The target was 1,4-dihydroxy-6-naphthoate synthase from Eubacteriales.

Target sequence: MYDDLYCKVFVDTDMDYEKLFALLINCIDGKKEAVNYIITEWCDISVQKNKEYNVEQYLLDSTDFLYWKYYLDIEPHNIEESQYIKNIANLLSCLKGCCKGVIIACDFEDEVNGMM

Starting nanobody, numbered sequentially along the chain: DVQLVESGGGLVNPGGSLRLSCAASGRPISKKATGWFRQAPGKEREFVVAIGGNGDINDAVSLEGRFTISRDNAKNTVYLQINSLRPEDTAVYYCASERVPPSGKRTRALWYDYWGQGTLVTVSS

The predicted pose of the binder on its target:
């Protein structure tokens, strides 16, 4: 049982912002709510360009997700915790099919990673 | 929701000391990392020092240990003790706290989601 189900998902991809946004809509069966914002029946996703992105640092260590191009802020609504965690794991699996790297940071990351 | 409120800024003489406070509400400060940042006029915001939820301290090497972080869980407050103040320490000081832990592959939090309004420290010349 977790007090905060917010999660941040870092994405390493060569896709531009618009292609990543479209992939997310497709992965989660979502609806564009605003320029950088997707809503579903169970969560909200904010798609962000990472201000810390640095080509030089990325080339030195491409596994350092803090220098990847994009991240997502994800908040739940109208969903039970266990189903939310399952849905997040499914979303990450979909993204990993199309992206070079996907890393989650949240209070329940071990449970998500255990499902993958 | 989490709020952070800084206090204790002011005008100090070079060589003096100052203690800043960051009062937190909405969550125990021991749950996640809390840190101090500063921004001098015309410069980018820079990291000063942080204390993790487990109590581990990580400080900026360039500041020569003049900045000491501590916390009081009973008051839900984090402190920044600044010693041997110099004119170049003049800045707005911000308290910040993470909302999520770093991934298990990362030892330093770069992503602080909660921020205070800042408190101004001015070191006279």
């Amino acid at each position: 049982m977790y007090d905060d189900l917010y999660c941040k998902v870092f994405v390493d991809t060569d896709m531009d912002y618009e292609k990543l946004f479209a992939l997310l809509i497709n992965c989660i069966d979502g609806k564009k709510e605003a320029v950088n914002y997707i809503i579903t029946e169970w969560c909200d996703i904010s798609v962000q360009k990472n201000k810390e992105y640095n080509v030089e640092q990325y080339l030195l260590d491409s596994t350092d997700f803090l220098y990847w191009k994009y991240y997502l802020d994800i908040e739940p609504h109208n969903i039970e915790e266990s189903q939310y965690i399952k849905n997040i794991a499914n979303l990450l699996s979909c993204l990993k099919g199309c992206c070079k790297g996907v890393i989650i940071a949240c209070d329940f990351e071990d449970e998500v990673n255990g499902m993958m | 929701d989490v709020q952070l409120v800084e206090s204790g800024g002011g005008l100090v003489n070079p060589g003096g000391s100052l203690r800043l406070s960051c009062a937190a509400s909405g969550r125990p400060i021991s749950k996640k990392a809390t840190g101090w940042f500063r921004q001098a006029p015309g410069k980018e915001r820079e990291f000063v020092v942080a204390i993790g939820g487990n109590g581990d301290i990580n400080d900026a090497v360039s500041l020569e240990g003049r900045f000491t972080i501590s916390r009081d869980n009973a008051k839900n407050t984090v402190y920044l003790q600044i010693n041997s103040l110099r004119p170049e320490d003049t800045a707005v000081y911000y308290c910040a706290s993470e909302r999520v832990p770093p991934s298990g592959k990362r030892t330093r939090a770069l992503w602080y989601d909660y921020w205070g309004q800042g408190t101004l420290v001015t070191v006279s010349s």

All structures and effects on binding described here were predicted by computation, not measured in a laboratory.

## Mutant 1: V100F, P102R, G104V

In the binder's CDR3 loop, V100 rested against target Y6, A105 and C106, while P102 and G104 had no lasting contacts. In the prediction, it seemed that V100F, P102R and G104V left affinity lower, and the starting design remained the running best. The mutant could not be placed reliably on the target. Three enlarged side chains may have crowded the loop, but none could be singled out.

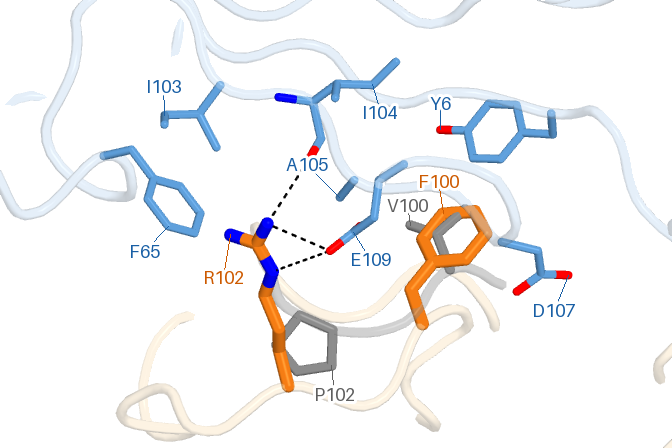
V100F and P102R near target Y6, F65, A105 and D107, with old side chains gray, new ones orange and target residues blue. Here and below, any dashes link polar atoms that lie close in one sampled model; the text counts only contacts that most of the models share.

## Mutant 2: P102F, L110I, W111L

Within CDR3, P102 and L110 made no steady contact, and W111 lay against target K8, F10 and Y71. In the presence of P102F, L110I and W111L, predicted binding appeared enhanced, and this mutant became the running best.

F102 nestled against target K8, F10, F65 and A105. I110 met target F10, N50, E52 and Y71, with a backbone hydrogen bond to E52. L111 and binder R108 now touched target L66, while binder P101 lost target D107. The mutations probably worked together, sharing out the surface the tryptophan had covered and burying more nonpolar area.

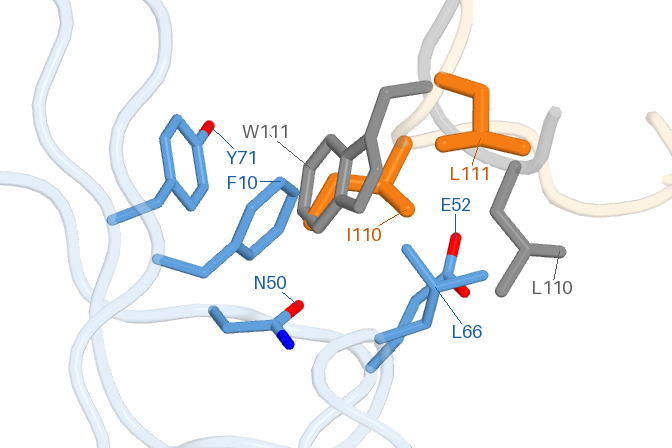
L110I and W111L near target F10, N50, E52, L66 and Y71, with the old binder laid onto the new pose.

## Mutant 3: I29V, N58Y

Neither I29 in CDR1 nor N58 in CDR2 engaged the target. According to the prediction, I29V and N58Y made the binder about as good at holding the target as before, and the running best stood. The new residues also stayed clear of the interface, a likely reason for the tie, although binder K105 picked up target L66.

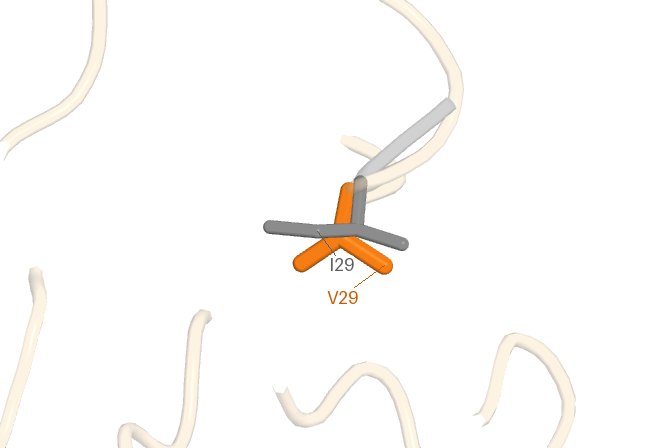
I29V, with no target residue close enough to draw.

## Mutant 4: N58Y, R108L

N58 had no partner, whereas R108 in CDR3 formed a salt bridge with target E52, lay against L66 and Y67, and hydrogen-bonded to Y67. N58Y with R108L made computed binding stronger, and both were carried forward.

L108 gave up the polar bonds but kept the packing, and binder F102 reached target L66 too. Y58 still touched nothing, so R108L was the likelier cause, though it was not tested alone. Leucine may have suited this nonpolar patch better than a flexible, charged side chain.

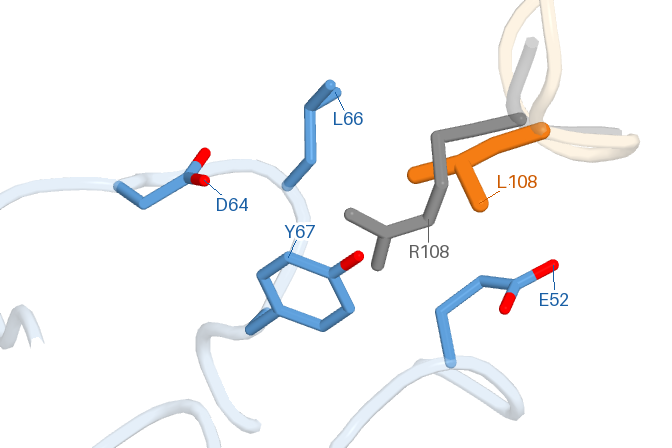
R108L beside target E52, D64, L66 and Y67.

## Mutant 5: K32H, I110H

K32 in CDR1 paired with target D107, and I110 sat against target F10, E52 and Y71. Between K32H with I110H and the running best, the predicted advantage in binding went to the running best by a wide margin. No dependable binding position emerged. Histidine, mostly uncharged yet polar, would replace neither lysine's charge nor isoleucine's nonpolar surface, and either loss could have been responsible.

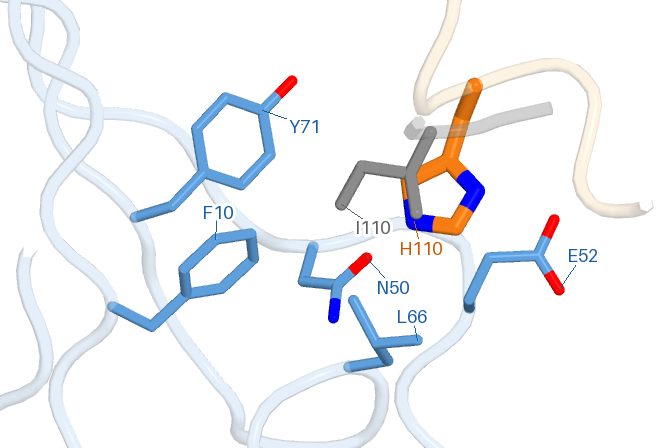
I110H near target F10, N50, E52, L66 and Y71.

## Mutant 6: N54D

N54 in CDR2 had no regular contact with the target. It seemed that N54D left predicted affinity about where it was, and the mutation was not kept. The aspartate found no partner either, so its charge was presumably too distant to matter.

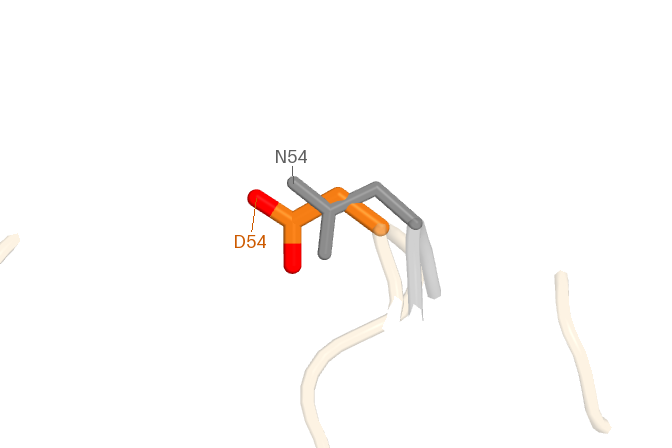
N54D, with no target residue within drawing range.

## Mutant 7: A109L

A109 in CDR3 only grazed target E52. With A109L present, modelled binding appeared enhanced, giving a new running best. L109 hydrogen-bonded to E52 through the backbone. Since the side chain gained no packing of its own, it may have helped by settling the loop in a favorable shape.

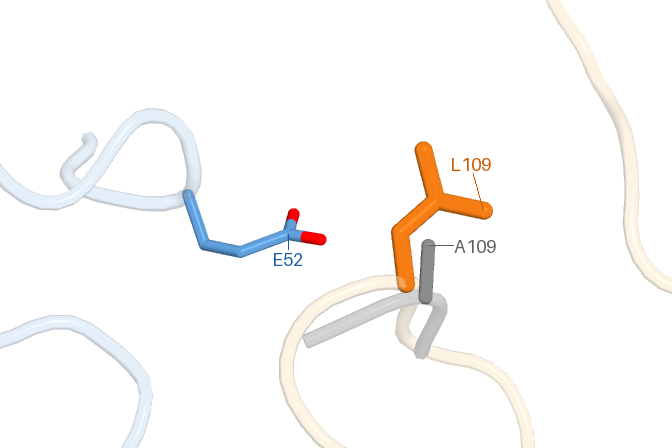
A109L beside target E52.

## Mutant 8: R99K

R99 in CDR3 lay against target D4 and Y6 and formed salt bridges with D4 and E75. According to the prediction, R99K made the binder much worse at holding the target, and arginine was retained. Lysine kept Y6 and E75 but lost D4. Positive charge alone was evidently insufficient: arginine's longer, broader tip could probably span acidic groups that lysine's single amine could not.

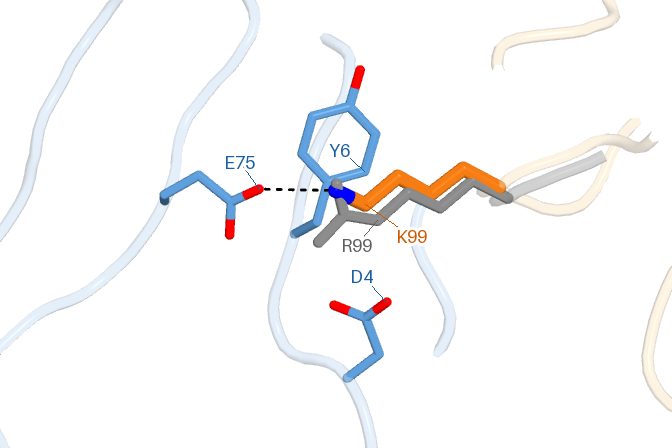
R99K among target D4, Y6 and E75.

## Mutant 9: R99Y, D113W

R99 bridged target D4 and E75, while D113, also in CDR3, paired with target K8 close to the like-charged D73. R99Y with D113W made predicted binding far weaker, and the pair was discarded. The model found no convincing arrangement of the complex. Neutral aromatic rings could not form those salt bridges, and the sensitivity already seen at position 99 left the share of D113W unknown.

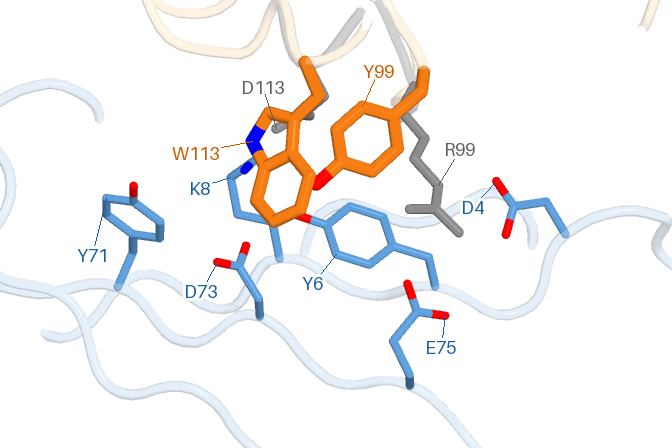
R99Y and D113W near target D4, Y6, K8, D73 and E75, with the mutant laid onto the earlier design's pose.

## Mutant 10: L111A

L111 in CDR3 leaned on target L66. Set against L111A, the running best had the advantage in computed binding and stayed in place. Alanine made no lasting contact, its methyl group apparently too short to reach L66.

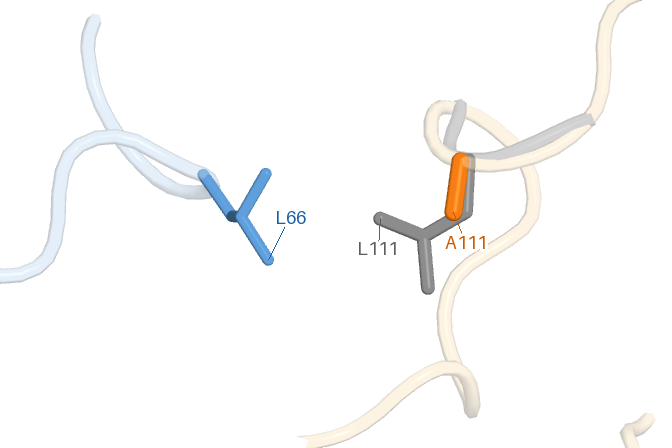
L111A near target L66.

## Mutant 11: L108I

L108 by now fitted against target E52, L66 and Y67. In the model, L108I seemed to leave affinity far lower, so leucine stayed. I108 lost its hold on the target, binder F102 and K105 both left target L66, and K105 lost a salt bridge to target D64. Isoleucine matches leucine in size but branches nearer the backbone, which may have displaced this stretch of the loop.

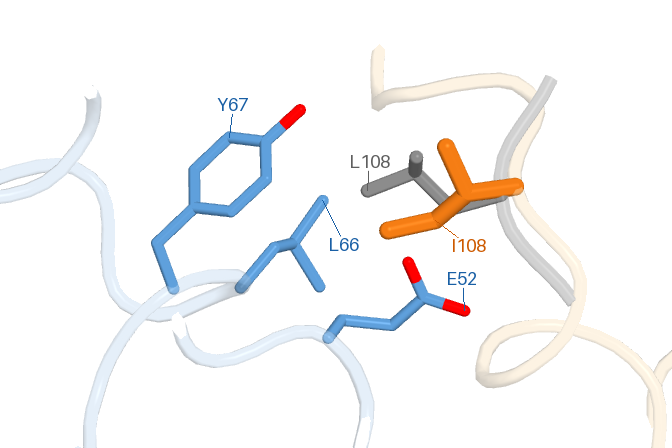
L108I near target E52, L66 and Y67.

## Mutant 12: P101M

P101 in CDR3 touched target C106. In the presence of P101M, predicted binding appeared diminished, and the running best was unchanged. Methionine found no steady partner, and neighboring binder V100 lost target K8. Proline's rigid ring had probably helped to position the residues around it.

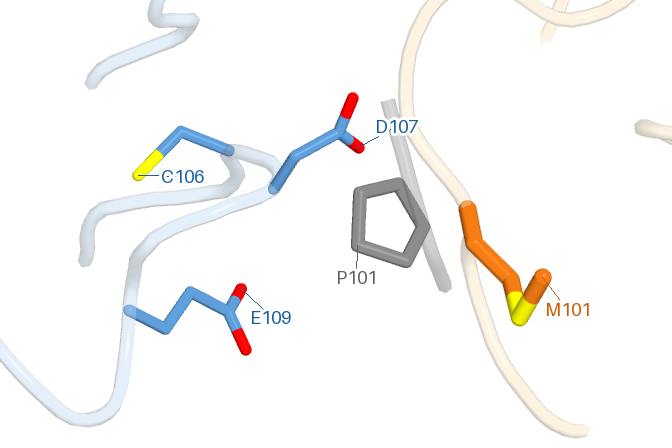
P101M near target C106, D107 and E109.

## Mutant 13: Y114M

Y114, at the end of CDR3, just brushed target D4. According to the prediction, Y114M made the binder worse at holding the target, and it was dropped. M114 made no contact, and binder F102 lost target K8, while binder D113 gained packing and a hydrogen bond with target Y6. These shifts did not clearly explain the decline, though the tyrosine may have supported the loop.

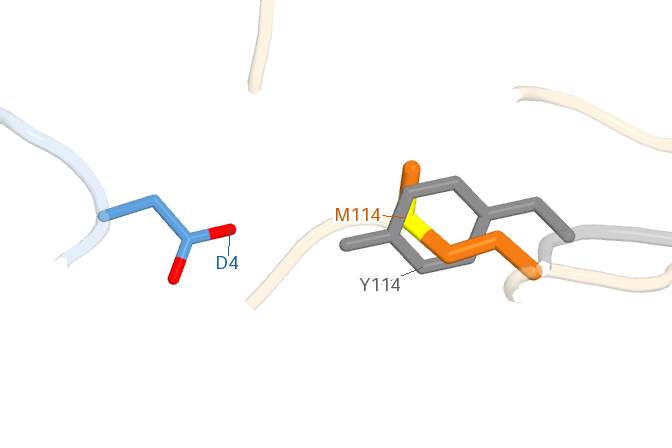
Y114M near target D4.

## Mutant 14: L109Y, L111I

L109 made the backbone hydrogen bond to target E52, and L111 touched target L66. L109Y with L111I made modelled binding much weaker, and neither was adopted. Y109 lost the bond, and I111 left L66 and only skimmed target K8. Binder R27 in CDR1 newly met target D4. The altered shapes probably unseated this part of CDR3, but their separate effects were not resolved.

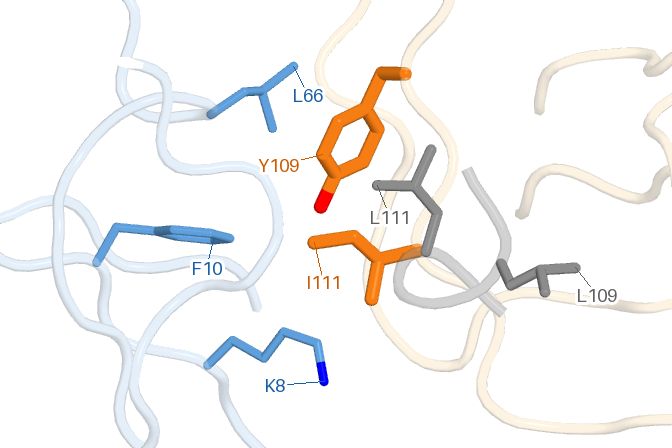
L109Y and L111I near target K8, F10 and L66, with the old binder laid onto the new pose.

## Mutant 15: V100I, F102W

V100 contacted target Y6, K8, A105 and C106, and F102 contacted target K8, F10, F65, L66 and A105. Compared with V100I and F102W, the running best held the predicted advantage in binding and was kept.

W102 had the same partners as before, but I100 lost K8. Binder K32 and P101 parted from target D107 and C106, respectively, while binder D113 gained packing and a hydrogen bond with target Y6. Extra bulk at either position may have nudged the binder out of place.

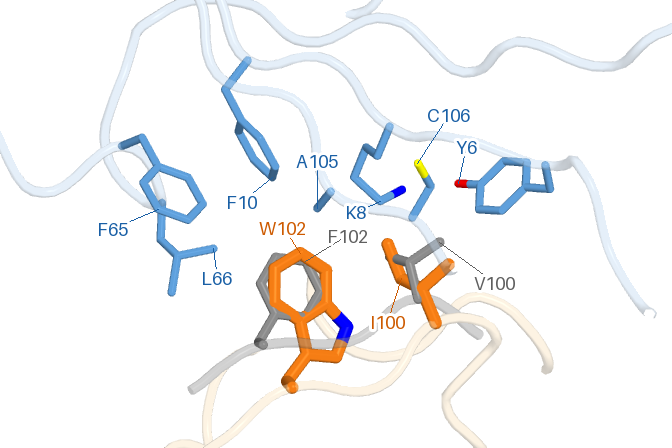
V100I and F102W among target Y6, K8, F10, F65, L66, A105 and C106.

## Mutant 16: V100F, L111Q

V100 sat among target Y6, K8, A105 and C106, and L111 against target L66. It seemed that V100F and L111Q left computed affinity far lower, and both were set aside. As in the earlier mutant containing V100F, the binder had no reliable placement. Phenylalanine may have been too large, although polar glutamine beside L66 could also have contributed.

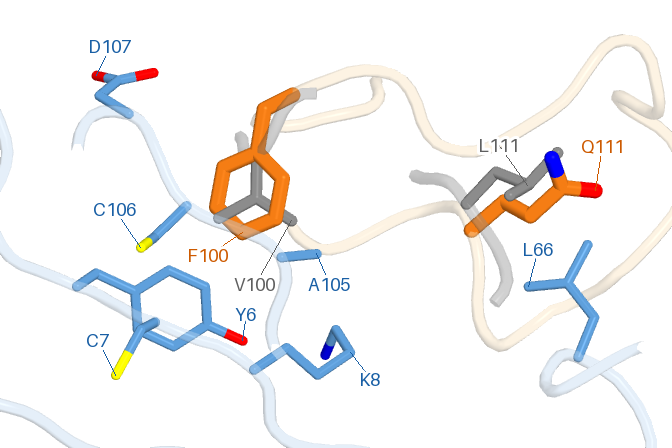
V100F and L111Q near target Y6, K8, L66, A105 and C106.

## The final design

The best design overall was mutant 7, carrying N58Y, P102F, R108L, A109L, L110I and W111L. It was predicted to bind far better than the starting nanobody, with a confidently modelled interface.

Final sequence: DVQLVESGGGLVNPGGSLRLSCAASGRPISKKATGWFRQAPGKEREFVVAIGGNGDIYDAVSLEGRFTISRDNAKNTVYLQINSLRPEDTAVYYCASERVPFSGKRTLLILYDYWGQGTLVTVSS

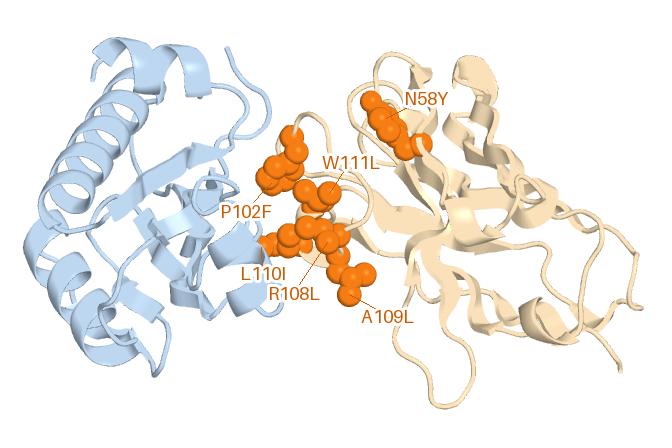
The final complex, with the target pale blue, the binder pale orange and side chains that differ from the start as orange spheres.

The predictions favored a CDR3 with closely fitted nonpolar side chains: V100 and P101 by target C106, F102 against target F10 and F65, L108 and L111 on target L66, and I110 against target F10 and Y71. Binder L109 and I110 added backbone hydrogen bonds to target E52.

Around this core, the predictions favored complementary charges, most clearly binder R99 between target D4 and E75. Binder K31, K32, K105 and D113 paired with target D3, D107, D64 and K8, respectively, though none was tested alone.

Single mutations argued against lysine at binder position 99, isoleucine at 108, alanine at 111 and methionine at 101 or 114. Combined mutations suggested, less firmly, avoiding extra bulk at 100, 102 and 109, polar residues at 110 and 111, and loss of charge at 32 and 113. Changes away from the interface, at 29, 54 and 58, showed no clear effect. In the model, this target rewarded exact shape and reach, and even substitutions that looked conservative could be costly.